The target was an archaeal transcriptional regulator of the ArsR family, possibly a single domain of it, and the binder was a nanobody. The site was largely helical, with hydrophobic side chains and a short loop bordered by charged residues.

Target sequence: MVRLSNNTINLLKEDILSILYENSGRGMFTKEIARELRRDKEFTLQLLLEMKNVGWVDEVIGKNSRGIRKRWKISRELFEIWNKK

Starting nanobody: QVQLVESGGGLVQPGGSLRLSCAASGFDVGFFLTTWVRQAPGKGPEWIAVIIIMGSIDRTDSTKGRFTISRDNAKNTLYLQMTSLKPEDTALYYCAKSSNIREPPDYRGPGTQVTVSS

Co-folded model of the target and the binder:
């Protein structure tokens, strides 16, 4: 597996959080996030799972006419920290 | 080995400024939730400021805009810029790391003393 530097990984995670913050209302599918990052879906999912493990993002169940779909959002805890004054 | 080492404290007059540093090793400050906390004598710990993984997001501190948190990822160091210091800001200031933001910090440094007095 190609190893990216910790700095590069952290920048990608920052990009994910910025993307999710701007879309905090609806959340985003892994594929949509990967497209924004210009990275493959499996790598993007790996980053998201690492961020979930530390409580920064959550998978949430989407409510649409096609049934249950999972989307990514900034966790409530992190969103509140981001917006607290 | 996770370590946090604070520096930059000292004696300062009211209205003065200080910049505290928190040098981290064994983890990346850019990846984990890292916060500044202060503890005054006879009081519980007070959460002051947090950096969320990225330099583009700072939260408003509980000290009414007088303190600003920042970081330098290349040096793996967190900063707290304090201005307009008041005697009630006298406390031990330390940084703390949480591996999960839903849980209490699992590591902290020994702290650096800030004393604001005439």
């Amino acid at each position: 597996m190609v190893r990216l530097s910790n700095n590069t990984i952290n920048l990608l995670k920052e990009d994910i959080l910025s993307i999710l913050y701007e879309n905090s209302g609806r959340g985003m599918f892994t594929k949509e996030i990967a497209r924004e990052l210009r990275r493959d879906k499996e790598f993007t999912l790996q980053l998201l799972l690492e961020m979930k493990n530390v409580g920064w993002v959550d998978e949430v169940i989407g409510k649409n006419s096609r049934g249950i779909r999972k989307r990514w959002k900034i966790s409530r805890e992190l969103f509140e920290i981001w917006n607290k004054k | 080995q996770v370590q946090l080492v604070e520096s930059g404290g000292g004696l300062v007059q009211p209205g003065g400024s200080l910049r505290l540093s928190c040098a981290a090793s064994g983890f990346d400050v850019g990846f984990f939730l890292t916060t500044w906390v202060r503890q005054a004598p006879g009081k519980g710990p007070e959460w002051i400021a947090v950096i969320i993984i990225m330099g583009s997001i700072d939260r408003t501190d509980s000290t009414k805009g007088r303190f600003t948190i920042s970081r330098d990822n290349a040096k793996n160091t967190l900063y707290l810029q304090m201005t307009s210091l008041k005697p009630e800001d006298t406390a031990l200031y330390y940084c703390a790391k949480s591996s999960n933001i839903r849980e209490p910090p699992d590591y902290r440094g020994p702290g650096t003393q800030v004393t604001v007095s005439s």

Residues were numbered sequentially along each chain, without an antibody scheme. At the start, the binder's CDR1 loop lay against target Lys13, Val54 and Trp56, CDR2 covered the surface around target Leu17 and Ile81, and CDR3 reached target Asn53, Asp58 and Glu77. Every complex was a computed model, and effects on binding were estimated from those models rather than measured. Each variant was ranked against the best so far, called the working design.

## Round 1: position 57

Changing isoleucine 57 to methionine in CDR2 left predicted binding about the same. The side chain exchanged its contact with target Trp82 for contacts with Ile81 and Lys84, apparently an even trade. The starting sequence remained the working design.

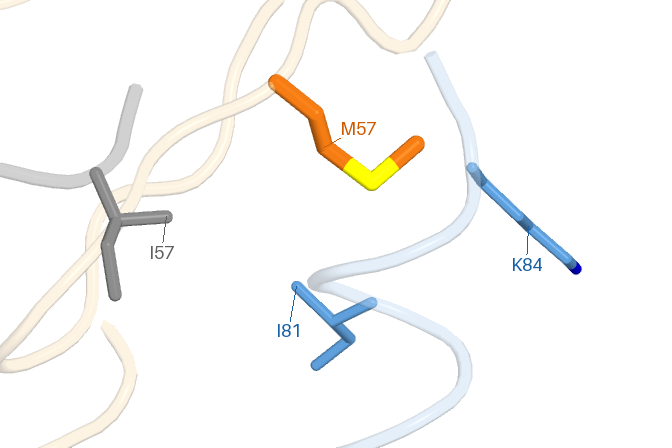
Isoleucine 57 (gray) to methionine (orange), with the old binder laid onto the new pose and target Ile81 and Lys84 in blue. In every panel, a dashed line is a polar contact in that particular model; some don't hold up in repeat predictions, and the text doesn't count them.

## Round 2: position 33

The substitution of leucine 33 to proline in CDR1 was predicted to boost binding greatly and was carried forward. Leucine had only grazed target Ile81, whereas proline rested on Val54 and Trp56. Nearby, binder Phe31 gained contacts with target Glu50 and Met51, and its backbone formed a hydrogen bond to Trp56. Proline restricts the backbone and may have settled CDR1 into a closer fit, outweighing some packing lost in CDR2 and CDR3.

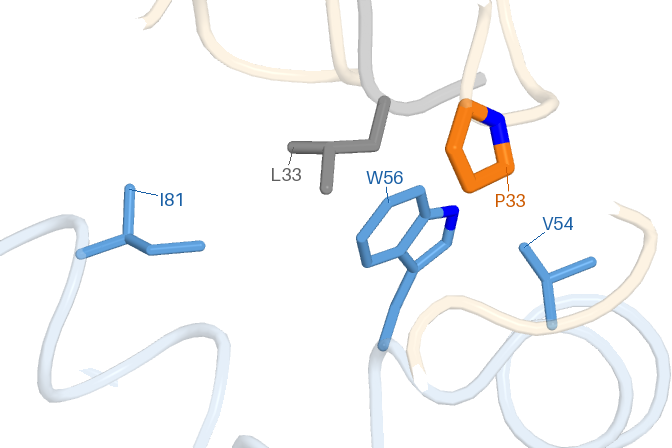
Leucine 33 to proline, with target Val54, Trp56 and Ile81.

## Round 3: position 31

With phenylalanine 31 changed to tyrosine, the modelled interaction got much weaker. Tyrosine added a hydrogen bond to the backbone of target Glu50 but lost Met51, and binder Pro33 came away from target Val54. Accommodating the hydroxyl probably displaced the ring, at a cost the new bond could not repay.

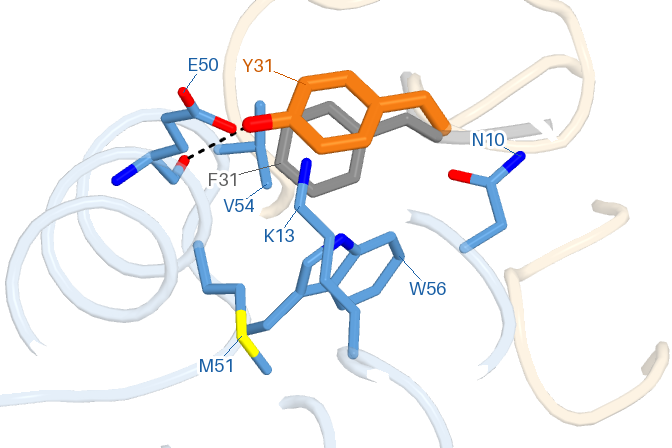
Phenylalanine 31 to tyrosine, near target Glu50, Met51 and Val54.

## Round 4: position 31

Phenylalanine 31 to serine gave a poorer predicted binder. The ring had nestled among target Lys13, Glu50, Met51, Val54 and Trp56, while serine scarcely reached Asn10, Val54 and Trp56. Packing elsewhere showed both gains and losses, so the missing hydrophobic surface was the likeliest cause.

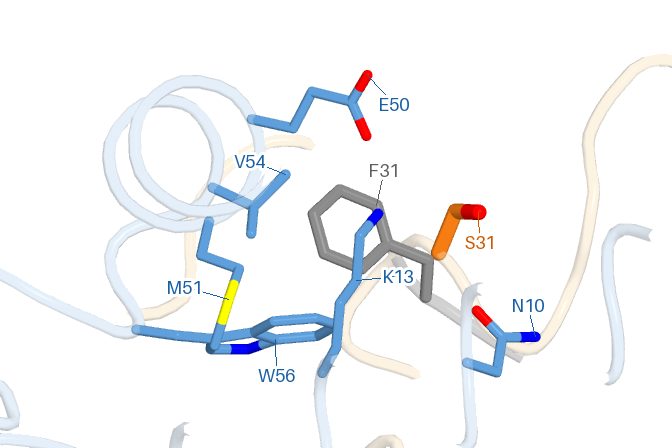
Phenylalanine 31 to serine, near target Asn10, Val54 and Trp56.

## Round 5: position 31

Changing phenylalanine 31 to isoleucine was predicted to diminish binding sharply. The variant could not be placed reliably on the target, so its contacts were unknown. Since serine had cost less, a branched side chain of ill-suited shape may have been harder to accommodate than a small one.

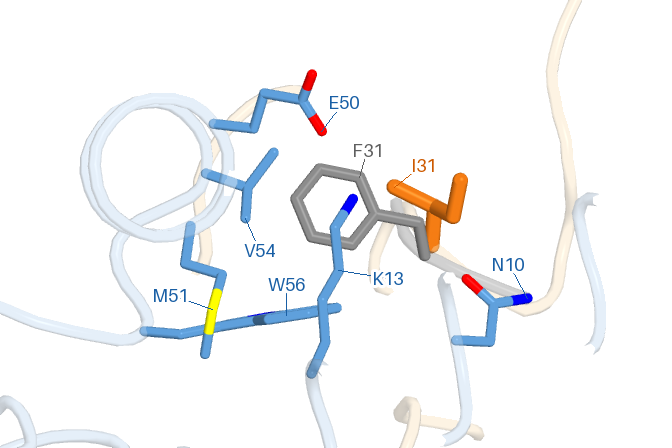
Phenylalanine 31 to isoleucine, with target Lys13, Met51 and Trp56.

## Round 6: position 100

The CDR3 variant asparagine 100 to proline was expected to be a far weaker binder, and its position on the target was uncertain. Asparagine had hydrogen-bonded to the backbone of target Asn53 and leaned on Val54. Proline cannot donate a hydrogen bond, and it may also have disturbed the neighbouring backbone pairing between binder Ile101 and target Val54.

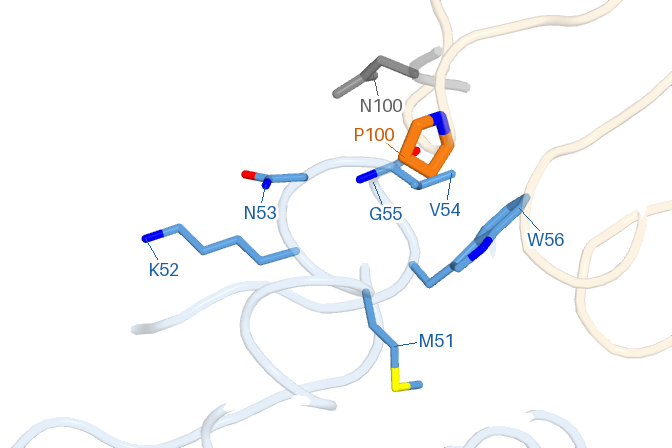
Asparagine 100 to proline, laid onto the earlier design's pose beside target Asn53, Val54 and Gly55.

## Round 7: position 57

Isoleucine 57 to threonine made the modelled interaction stronger, and this variant became the working design. Isoleucine had by now been resting on target Ile81, which threonine only brushed. The gains lay elsewhere: binder Ile52 and Ile53 reached target Leu78, and binder Asp58 met target Lys84. The smaller side chain may have let CDR2 sit more closely.

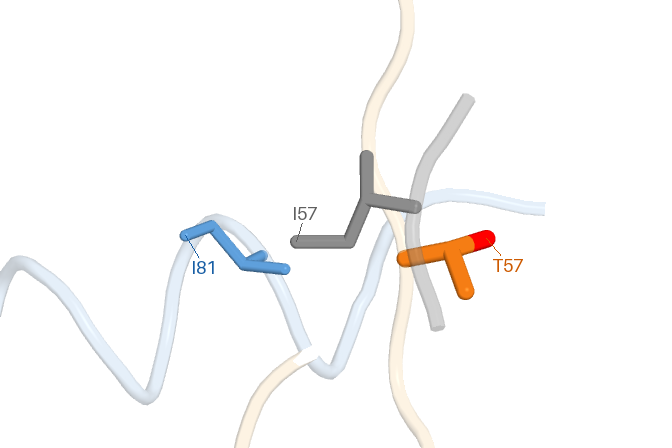
Isoleucine 57 to threonine, beside target Ile81.

## Round 8: position 32

Predicted binding hardly moved on changing phenylalanine 32 to tyrosine, and phenylalanine was retained. Both rings lay against target Val54, suggesting that this position had room for a hydroxyl but little use for one.

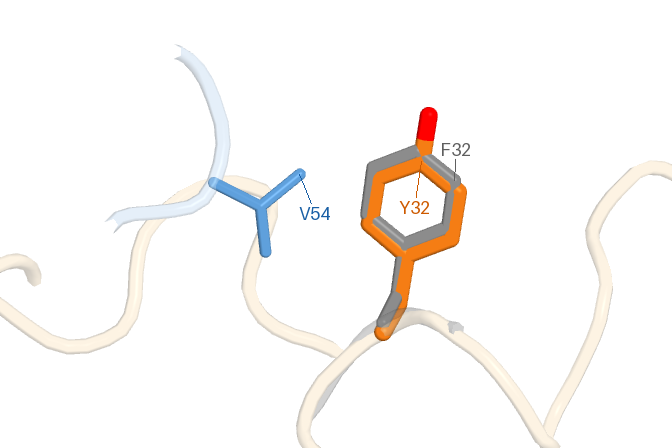
Phenylalanine 32 to tyrosine, beside target Val54.

## Round 9: position 52

Shortening isoleucine 52 to valine was predicted to diminish binding. Both residues touched target Trp56, Leu78 and Ile81. Elsewhere, binder Phe31 lost target Glu50, while binder Ser56 gained target Trp82. With one carbon fewer, valine probably filled the same space less snugly.

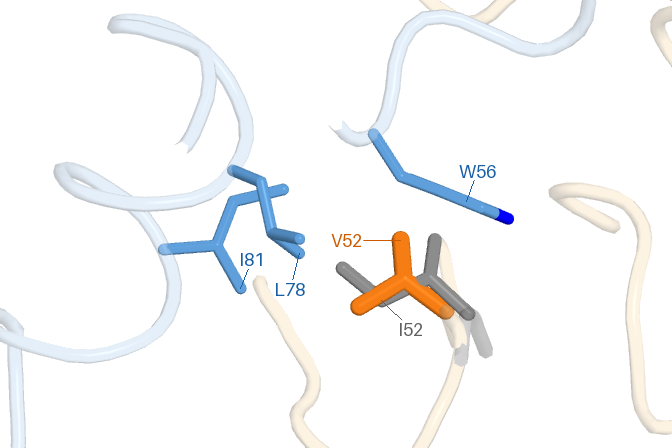
Isoleucine 52 to valine, among target Trp56, Leu78 and Ile81.

## Round 10: position 31

Phenylalanine 31 to tryptophan produced a much poorer predicted binder. Tryptophan kept the backbone hydrogen bond and most of the packing, losing only target Glu50. That alone hardly explained so large a drop, though the bigger ring may have sat awkwardly in a space suited to phenylalanine.

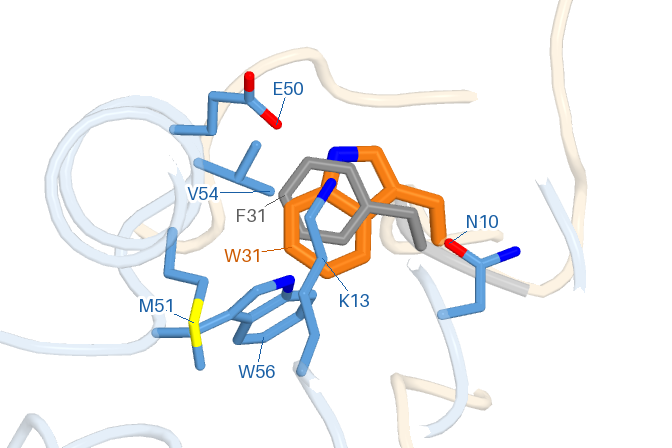
Phenylalanine 31 to tryptophan, near target Glu50, Met51 and Trp56.

## Round 11: position 100

On changing asparagine 100 to leucine, the modelled interaction became far weaker, and no dependable pose emerged. Leucine is similar in size but lacks the amide that had bonded to the backbone of target Asn53. Together with the proline result, this suggested that the hydrogen bond mattered.

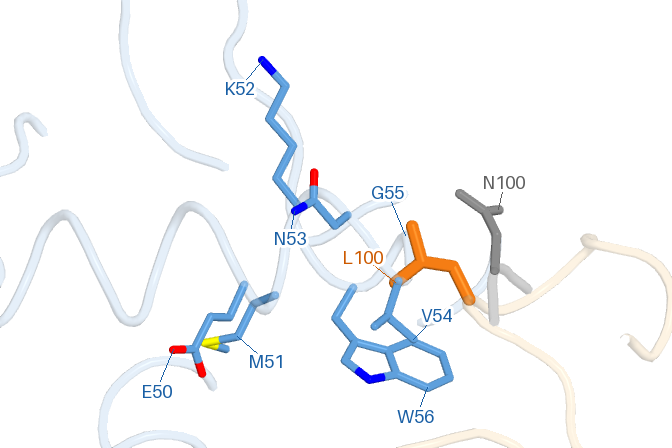
Asparagine 100 to leucine, laid onto the earlier design's pose near target Asn53 and Val54.

## Round 12: position 102

Arginine 102 to histidine in CDR3 was predicted to diminish binding severely, leaving the arrangement of the complex in doubt. Arginine had formed salt bridges with target Asp58 and Glu77. Histidine, shorter and mostly neutral, presumably lacked the reach and charge to serve this acidic pair.

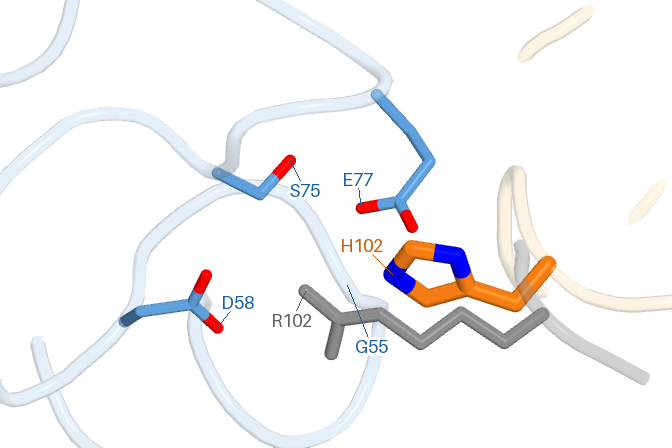
Arginine 102 to histidine, with target Asp58 and Glu77.

## Round 13: position 53

With isoleucine 53 changed to valine, the nanobody was expected to be a much weaker binder. Valine met the same target residues, Leu17, Trp56 and Leu78, so the contacts did not account for the loss. Looser filling of this hydrophobic patch was one possibility.

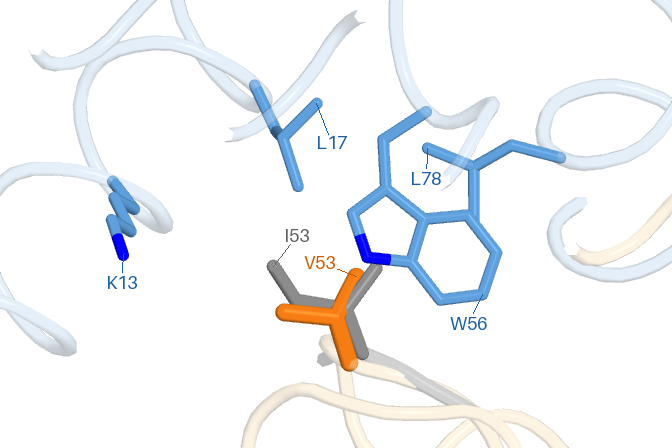
Isoleucine 53 to valine, among target Leu17, Trp56 and Leu78.

## Round 14: position 52

Isoleucine 52 to phenylalanine yielded a far poorer predicted binder, with no trustworthy placement on the target. The ring was probably too bulky for the space isoleucine had occupied between target Trp56, Leu78 and Ile81. As valine had also fallen short, the acceptable size range looked narrow.

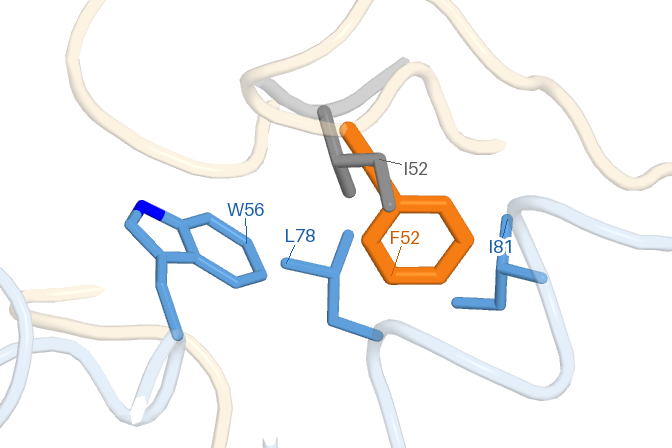
Isoleucine 52 to phenylalanine, laid onto the earlier design's pose with target Trp56, Leu78 and Ile81.

## Round 15: position 99

Serine 99 to glycine in CDR3 left the modelled interaction essentially unchanged and was not kept. Either residue only skimmed target Asn53 and Val54, so the serine side chain seemed to contribute little.

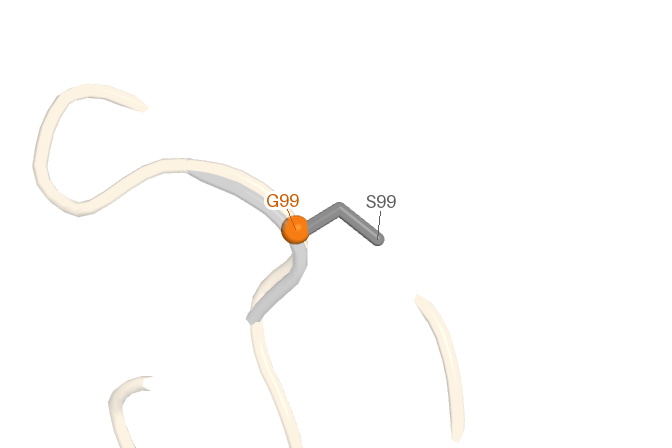
Serine 99 to glycine, with no target residue close enough to be drawn.

## Round 16: position 54

The CDR2 variant methionine 54 to lysine was expected to be a weaker binder. Lysine preserved the contacts with target Glu14, Leu17 and Trp82 and added a hydrogen bond to Ser18. Partly shielding a charge from water beside hydrophobic residues may have cost more than that bond returned.

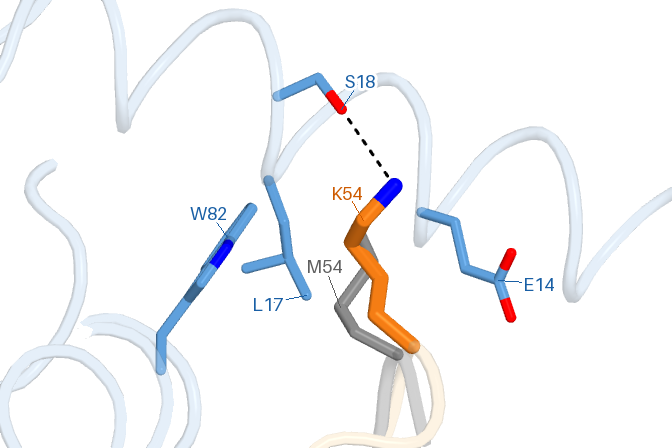
Methionine 54 to lysine, with target Glu14, Leu17, Ser18 and Trp82.

## Round 17: position 56

Serine 56 to leucine in CDR2 was predicted to boost binding and entered the working design. Serine had touched target Ile81, whereas leucine lay against Trp82. Covering that aromatic surface with a larger nonpolar side chain plausibly outweighed the loss of contact between binder Ile52 and target Leu78.

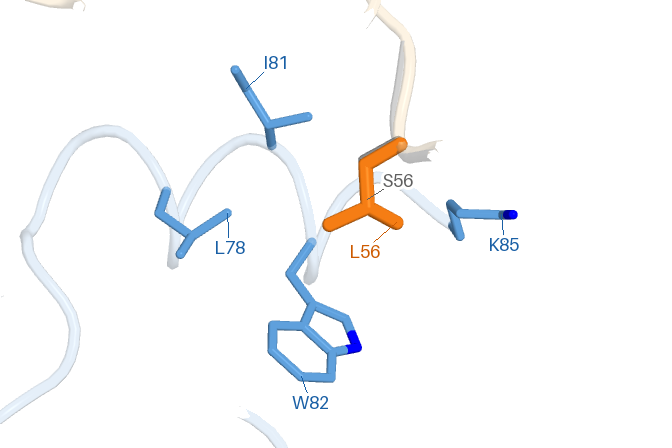
Serine 56 to leucine, near target Leu78, Ile81 and Trp82.

## The resulting design

The best variant overall combined leucine 33 to proline, isoleucine 57 to threonine and serine 56 to leucine. It was a far better predicted binder than the start, and its interface was modelled with confidence.

Final sequence: QVQLVESGGGLVQPGGSLRLSCAASGFDVGFFPTTWVRQAPGKGPEWIAVIIIMGLTDRTDSTKGRFTISRDNAKNTLYLQMTSLKPEDTALYYCAKSSNIREPPDYRGPGTQVTVSS

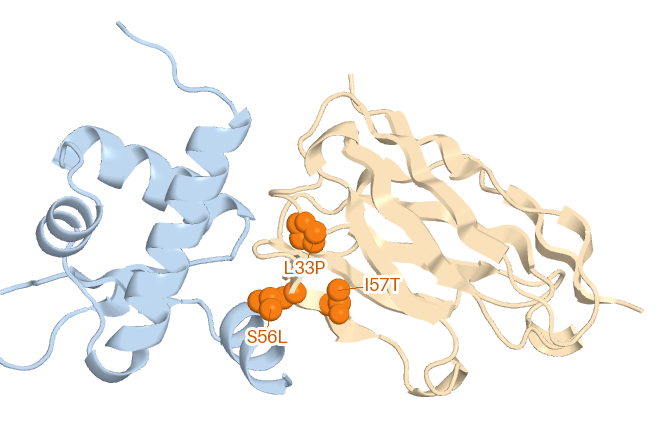
The whole final complex, with the target pale blue, the binder pale orange and the side chains that differ from the start as orange spheres.

## What the predictions favored

The predictions favored closely fitted hydrophobic side chains around target Val54 and Trp56. In the binder, this meant phenylalanine at 31, proline at 33 and isoleucines at 52 and 53. Toward target Trp82, they preferred nonpolar methionine at binder position 54 and leucine at 56, next to a small threonine at 57. CDR3 supplied polar anchors: the Asn100 side chain and Ile101 backbone bonded to the target's backbone, and the long, positive Arg102 bridged target Asp58 and Glu77.

Binder positions 32 and 99 each tolerated the one modest substitution tried. The models argued against replacing the ring at 31, resizing 52, shortening 53, putting lysine at 54, or giving up the amide at 100 or the arginine at 102. An extra hydrogen bond at 31 or 54 was not enough to justify exchanging a well-fitted nonpolar side chain.